Client: The target is a plasmid stabilization protein from Campylobacter: MKIIQSPRFVKEINTILSFIAQDSKTRARTFKDELLMQSKDLANMPFRFRKSITSDNDNVRDFIFKGYVIPFLIQDDTITVLGIYKENEWKS

The starting nanobody, numbered sequentially, is: EVQLVESGGGVVQPGGSLRLSCAASGSPYEVLLAAWYRQAPGKQRELVALIFEDGITRSADSVKGRFTISRVNAKDTVYLQMNSLRPEDTALYYCYMTFERRRRFKDYWGQGTLVTVSS

A model of the two together, with the target as the first chain:
């Protein structure tokens, strides 16, 4: 399984990392390292993750990490990480 | 309901070029990513190239430098320029798109357009 990070995910994670880094650069690095390490497990049995209840696409699943939702697309041998956002969205 | 319509397939000699088109109809939503996949008889479908909403692309190693995915200002049309075609590029080529609105994802596949590269 190949893992591809979308530009949207990169933009959103960088925003989150910048916010954490205002408190602690070490904590931001740890957050990133842990996220990357756990995201490699997405390639192992990716269909065990929860489907979005509003998706017509059974191939989009949510990975929950430290209160963030990380949707990812499973197509054949490829996983595309689509974004990262807070589980309880304050905007709508 | 979105329909993806592929065109541009055909028969071409080795070393030739083809341009595939994929037009989306019926969707008011943003295309999050678009891609071309291909499937040769008896083989698993494989990703050929993809393009994200910001124009960044990725291509399979087997077509890198020969195939270019692109999109025009009308966000509902995606192209695959195929140069230096080889017999092993012979396959049914499928357009794929993922649409997104408010964190809801919908994807669609075209019916495929056949590319045959033969000497």
């Amino acid at each position: 399984m190949k893992i591809i990070q979308s530009p949207r995910f990169v933009k959103e994670i960088n925003t989150i990392l910048s916010f954490i880094a205002q408190d602690s650069k070490t904590r931001a690095r740890t957050f990133k390292d842990e996220l990357l390490m756990q995201s490699k497990d997405l390639a192992n049995m990716p269909f065990r993750f929860r489907k979005s209840i509003t998706s017509d696409n059974d191939n989009v699943r949510d990975f929950i990490f430290k209160g963030y939702v990380i949707p990812f697309l499973i197509q054949d041998d490829t996983i595309t990480v689509l974004g990262i956002y807070k589980e309880n969205e304050w905007k709508s | 309901e979105v329909q993806l319509v592929e065109s541009g397939g055909g028969v071409v000699q080795p070393g030739g070029s083809l341009r595939l088109s994929c037009a989306a109809s019926g969707s008011p939503y943003e295309v999050l990513l678009a891609a071309w996949y291909r499937q040769a008889p008896g083989k698993q479908r494989e990703l050929v190239a993809l393009i994200f909403e910001d124009g960044i692309t990725r291509s399979a190693d087997s077509v890198k430098g020969r195939f270019t995915i692109s999109r025009v200002n009308a966000k509902d049309t995606v192209y695959l320029q195929m140069n230096s075609l080889r017999p092993e590029d012979t396959a049914l080529y499928y357009c794929y798109m993922t649409f997104e609105r408010r964190r809801r994802f919908k994807d669609y596949w075209g019916q495929g357009t056949l590319v045959t590269v033969s000497s």

Consultant: Every structure and binding effect here comes from a prediction model, so each is a plausible estimate rather than a measurement.

Client: The first trial is R102K in the binder's CDR3, where the arginine only grazes target S92. What happens?

Consultant: Predicted binding is essentially unchanged, so the starting design remains the reference. The lysine makes no lasting contact, and there was probably little to lose.

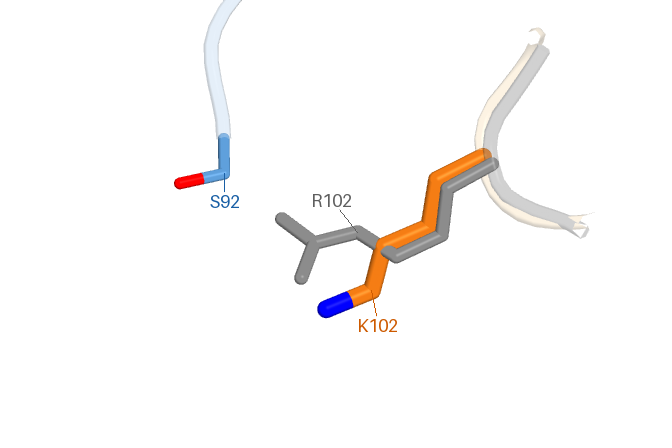
R102K near target S92, with the old side chain gray, the new one orange and target residues blue. Here and below, any dashes link polar atoms that lie close in one sampled model; the text goes by what most predictions agree on, which may be fewer bonds.

Client: What about L32M+D54E? L32 in CDR1 rests on target L82, and D54 in CDR2 on target P7.

Consultant: The pair leaves predicted binding about level and is not kept. Both contacts survive these conservative substitutions, and M32 also reaches target R8, to no evident benefit.

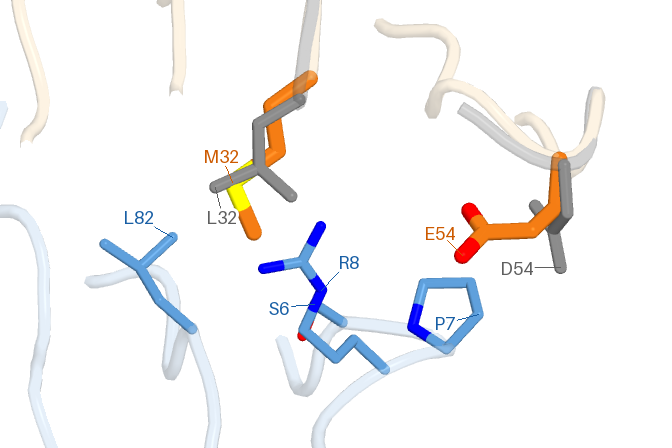
L32M+D54E with target S6, P7, R8 and L82.

Client: And D107S, where the CDR3 aspartate hydrogen-bonds to target N57?

Consultant: It is predicted to strengthen binding and becomes the reference. Serine keeps that bond, and binder W109 gains contact with target Q75, though binder F105 loses a backbone hydrogen bond to target S55. A small, neutral group may cost less to bury than a carboxylate.

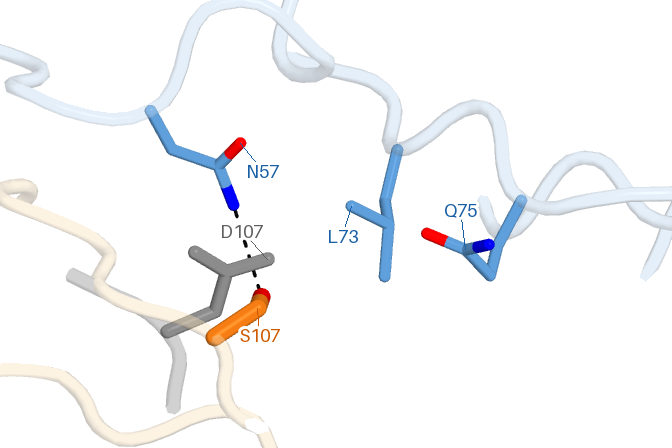
D107S with target N57, L73 and Q75.

Client: How does R102M fare? The arginine has no stable target contact in this reference.

Consultant: There is no appreciable change in predicted binding, and the reference stands. Methionine finds no partner either, so the charge here seems dispensable.

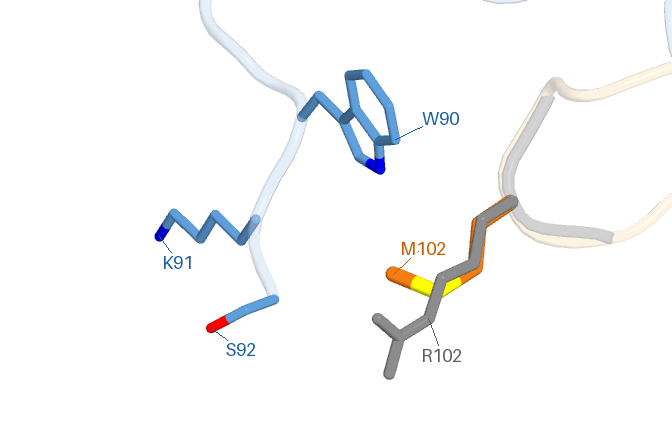
R102M with target W90, K91 and S92.

Client: What does F52N do? This CDR2 phenylalanine lies against target I4, S6, P7 and T80.

Consultant: It is predicted to weaken binding sharply. No reliable bound arrangement emerges, probably because a small amide cannot cover the largely nonpolar patch beneath the ring.

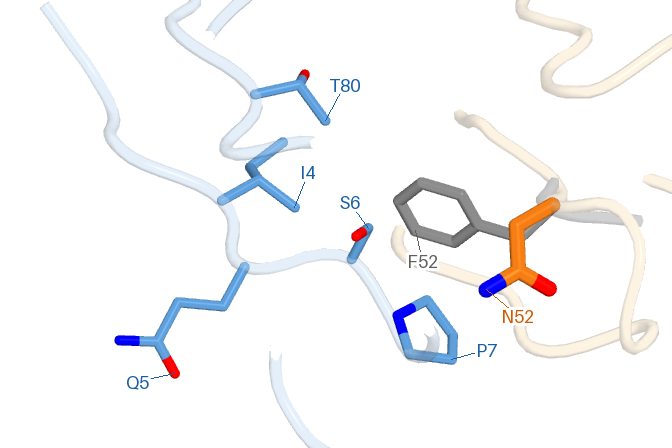
F52N overlaid on the reference pose, with target I4, Q5, S6, P7 and T80.

Client: And F52W+F105L? F52 covers that same patch, while F105 in CDR3 sits on target V60, P71 and L82.

Consultant: Predicted binding is far weaker, and the binder's placement is uncertain. Tryptophan may be too bulky or leucine too small, but this trial cannot separate them.

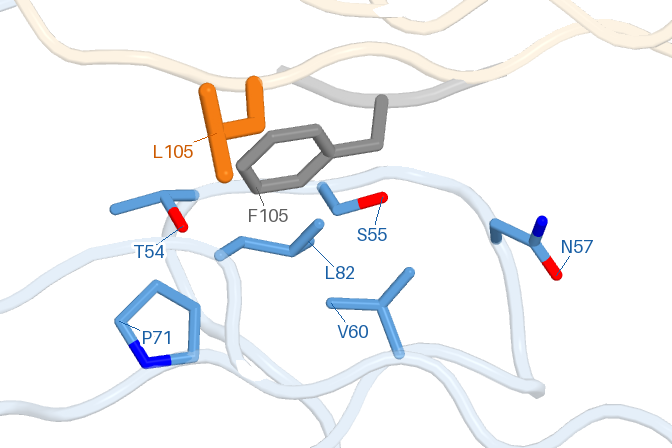
F105L with target T54, S55, N57, V60, P71 and L82.

Client: Next is R104N. This CDR3 arginine leans on target T54 and hydrogen-bonds to its backbone.

Consultant: The substitution is predicted to strengthen binding, and it joins D107S in the reference. Asparagine hydrogen-bonds to target S55. Binder R103 now touches target T54, and binder F105 gains backbone hydrogen bonds to target S55 and N57. The shorter side chain likely lets the two loops settle together.

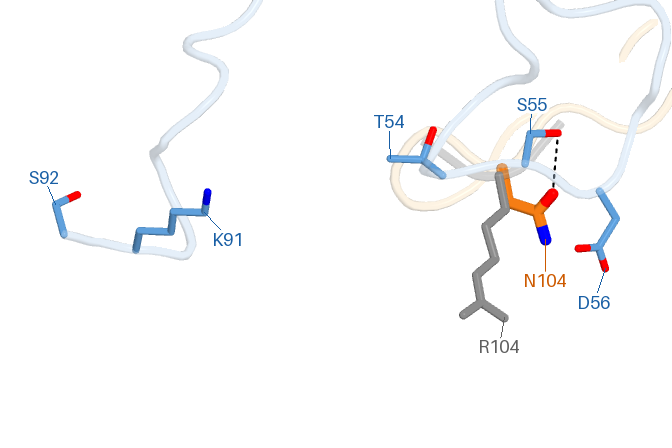
R104N with target T54, S55, D56, K91 and S92.

Client: What about S107L, given the serine's hydrogen bond to target N57?

Consultant: Weaker binding is predicted, so serine stays. Leucine contacts target N57, V60 and L73 but cannot supply that bond. Binder N104 loses its bond to target S55, and binder Y37 its contacts with target Q75 and D76, suggesting that the bulk disturbs the fit.

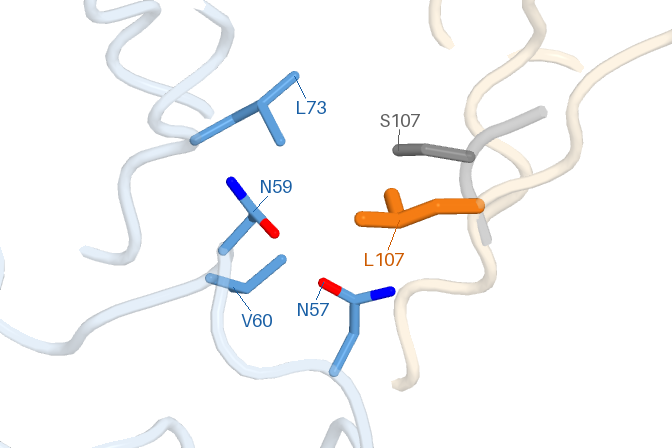
S107L with target N57, N59, V60 and L73.

Client: And R103H? This CDR3 arginine forms a salt bridge with target E12, lies against T54 and Y85, has a backbone hydrogen bond to T54, and sits near the like-charged target R8.

Consultant: That is predicted to weaken binding. Histidine, shorter and mostly neutral, keeps the T54 and Y85 contacts but loses the salt bridge, which apparently outweighs any repulsion from R8.

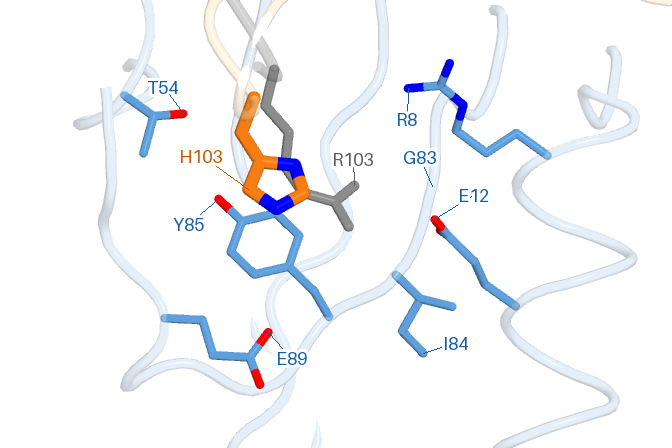
R103H with target R8, E12, T54, G83, I84, Y85 and E89.

Client: How about F52P, replacing the ring over target I4, S6, P7 and T80?

Consultant: Predicted binding falls steeply. Of those four, proline touches only P7. New contacts from binder L32, L33 and E53 do not compensate, again suggesting that the patch needs broad coverage.

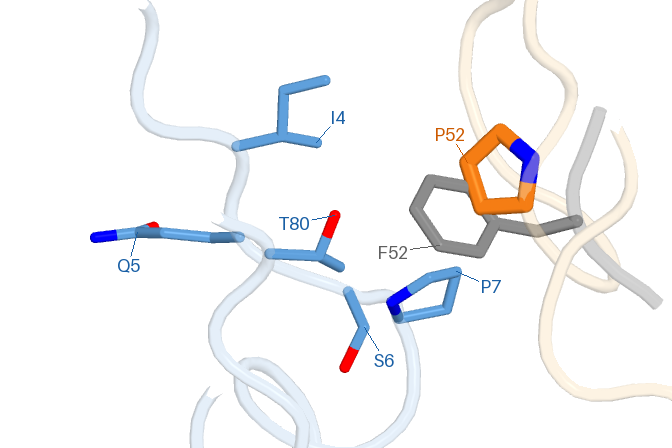
F52P with target I4, Q5, S6, P7 and T80.

Client: What of F105N? The ring meets target V60, P71 and L82, with backbone hydrogen bonds to target S55 and N57.

Consultant: It is predicted to weaken binding greatly, and the model finds no convincing complex. A polar amide is probably a poor match for three hydrophobic neighbors.

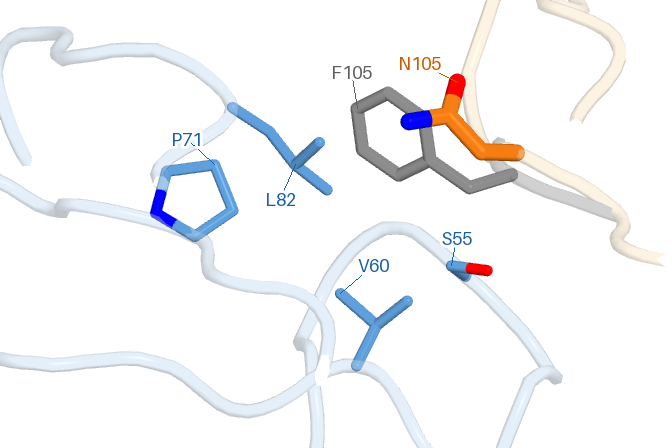
F105N overlaid on the reference pose, with target S55, V60, P71 and L82.

Client: And F52L+F105L, changing the rings on the target's I4 and V60 patches together?

Consultant: Binding is predicted to weaken, and the binder shifts. L52 touches only target P7. L105 hydrogen-bonds along target T54 to D56 and keeps P71, but leaves V60 and L82. Binder L33 gains contacts, while binder R45 loses its salt bridge to target D76. Hydrophobicity alone seems insufficient, though neither substitution is isolated.

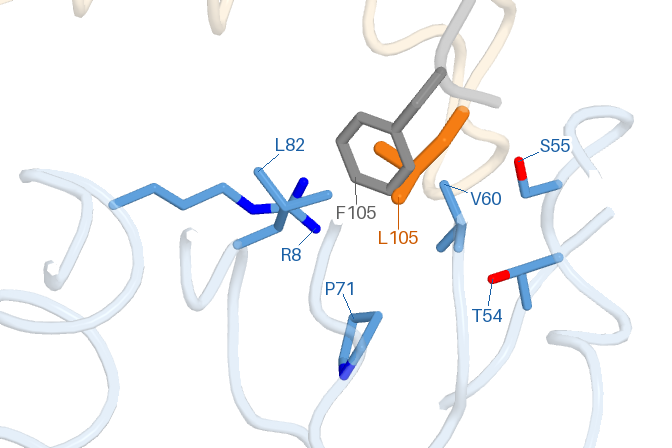
F105L with target R8, T54, S55, V60, P71 and L82.

Client: What happens with L33P? This CDR1 leucine just brushes target L73 and T80.

Consultant: A large loss of binding is predicted, with no dependable placement. Such faint contacts do not explain it, but proline may distort the binder's backbone.

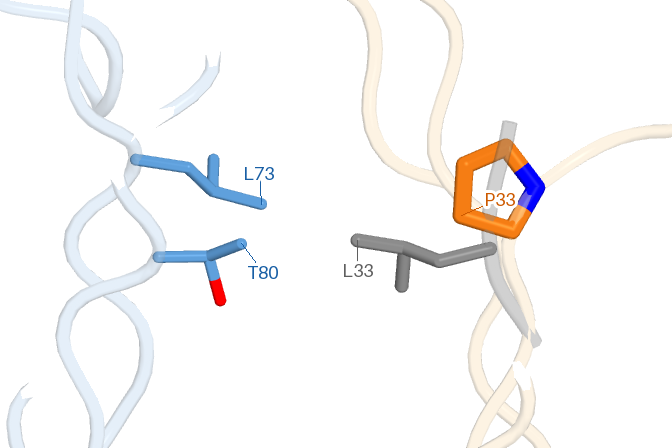
L33P overlaid on the reference pose, with target L73 and T80.

Client: And L50Y+R103K? L50 in CDR2 lightly touches target I4 and T80, while R103 pairs with target E12 and contacts T54 and Y85.

Consultant: Together they are predicted to weaken binding severely, leaving the complex poorly defined. Tyrosine might crowd the interface, or lysine might replace arginine badly; the cause is unresolved.

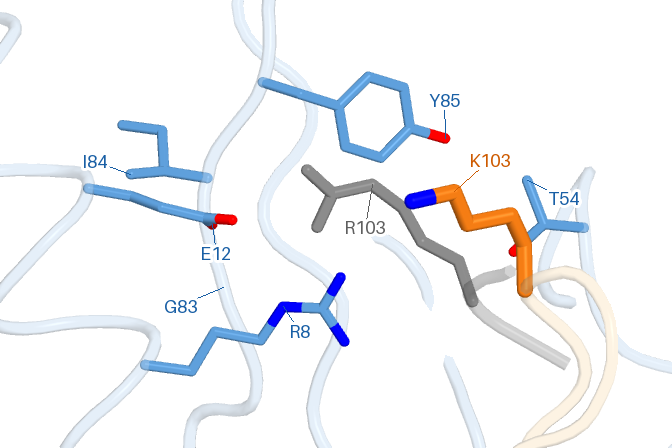
R103K overlaid on the reference pose, with target R8, E12, T54, G83, I84 and Y85.

Client: What about Y96R+R103K? Y96 in CDR3 rests on target L73 and Q75, and R103 has the contacts just described.

Consultant: Predicted binding is much weaker. Lysine retains arginine's contacts, including the salt bridge, whereas R96 keeps Q75 but loses L73. Binder N104 and F105 also each lose a hydrogen bond. The missing ring is a plausible cause, but lysine is never tested alone.

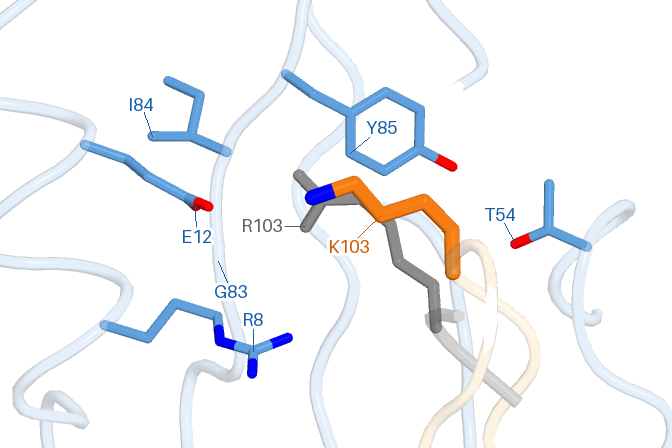
R103K with target R8, E12, T54, G83, I84 and Y85.

Client: And I56A+F105Y? I56 in CDR2 contacts target P7, and F105 sits on target V60, P71 and L82.

Consultant: The pair is predicted to strengthen binding greatly and enters the reference. A56 hardly reaches P7. Y105 keeps V60, L82 and the backbone bonds to target S55 and N57 but loses P71, while binder N104 nestles against S55. These contacts do not explain so large a gain, and neither substitution can take sole credit.

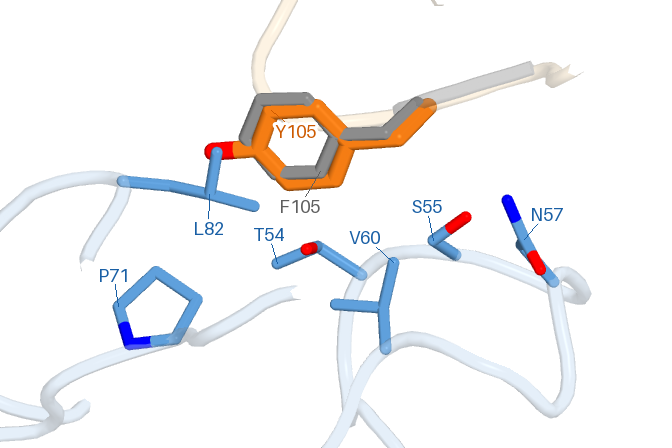
F105Y with target T54, S55, N57, V60, P71 and L82.

Client: How does N104S do, where asparagine both touches and hydrogen-bonds to target S55?

Consultant: It is predicted to weaken binding substantially, so asparagine stays. Serine bonds to the target T54 backbone instead, as arginine did. Binder Y105 regains target P71, but framework R45 and L47 lose contacts at target D76 and D77. Asparagine's length seems best suited to engaging S55.

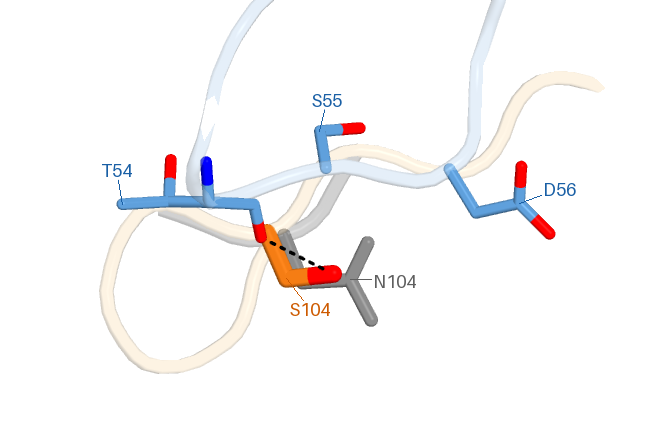
N104S with target T54, S55 and D56.

Client: Which design is best overall?

Consultant: The one carrying I56A+R104N+F105Y+D107S, with a confidently modelled interface and far stronger predicted binding than the start: EVQLVESGGGVVQPGGSLRLSCAASGSPYEVLLAAWYRQAPGKQRELVALIFEDGATRSADSVKGRFTISRVNAKDTVYLQMNSLRPEDTALYYCYMTFERRRNYKSYWGQGTLVTVSS

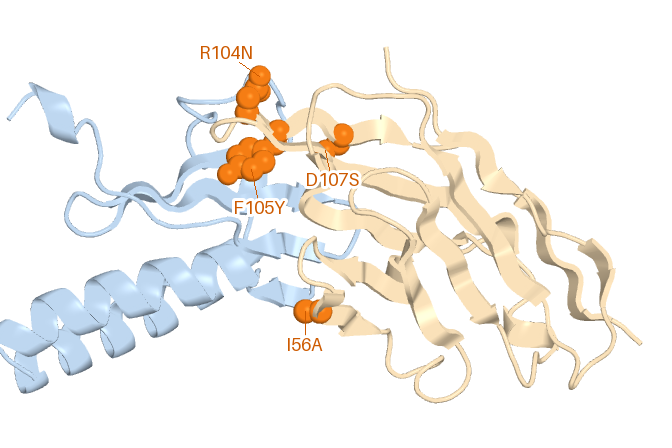
The final complex, with the target pale blue, the binder pale orange and the changed side chains as orange spheres.

Client: What does this target want from a binder?

Consultant: The predictions favor two aromatic anchors: phenylalanine at binder position 52, over target I4, S6, P7 and T80, and tyrosine or phenylalanine at 105, against target V60 and L82. Along the target's polar loop, they favor asparagine at 104 for S55 and a small, neutral serine at 107 for N57. Arginine at 103, paired with target E12, and tyrosine at 96, over target L73 and Q75, look worth keeping.

The best model also has salt bridges from binder E53 and E100 to target R8 and from binder R45 to target D76, though no trial changes those residues. Position 102 appears tolerant, and alanine suits 56, at least alongside Y105. The predictions disfavor small or polar replacements for the anchors, leucine at 107, histidine at 103, serine at 104 and proline at 33.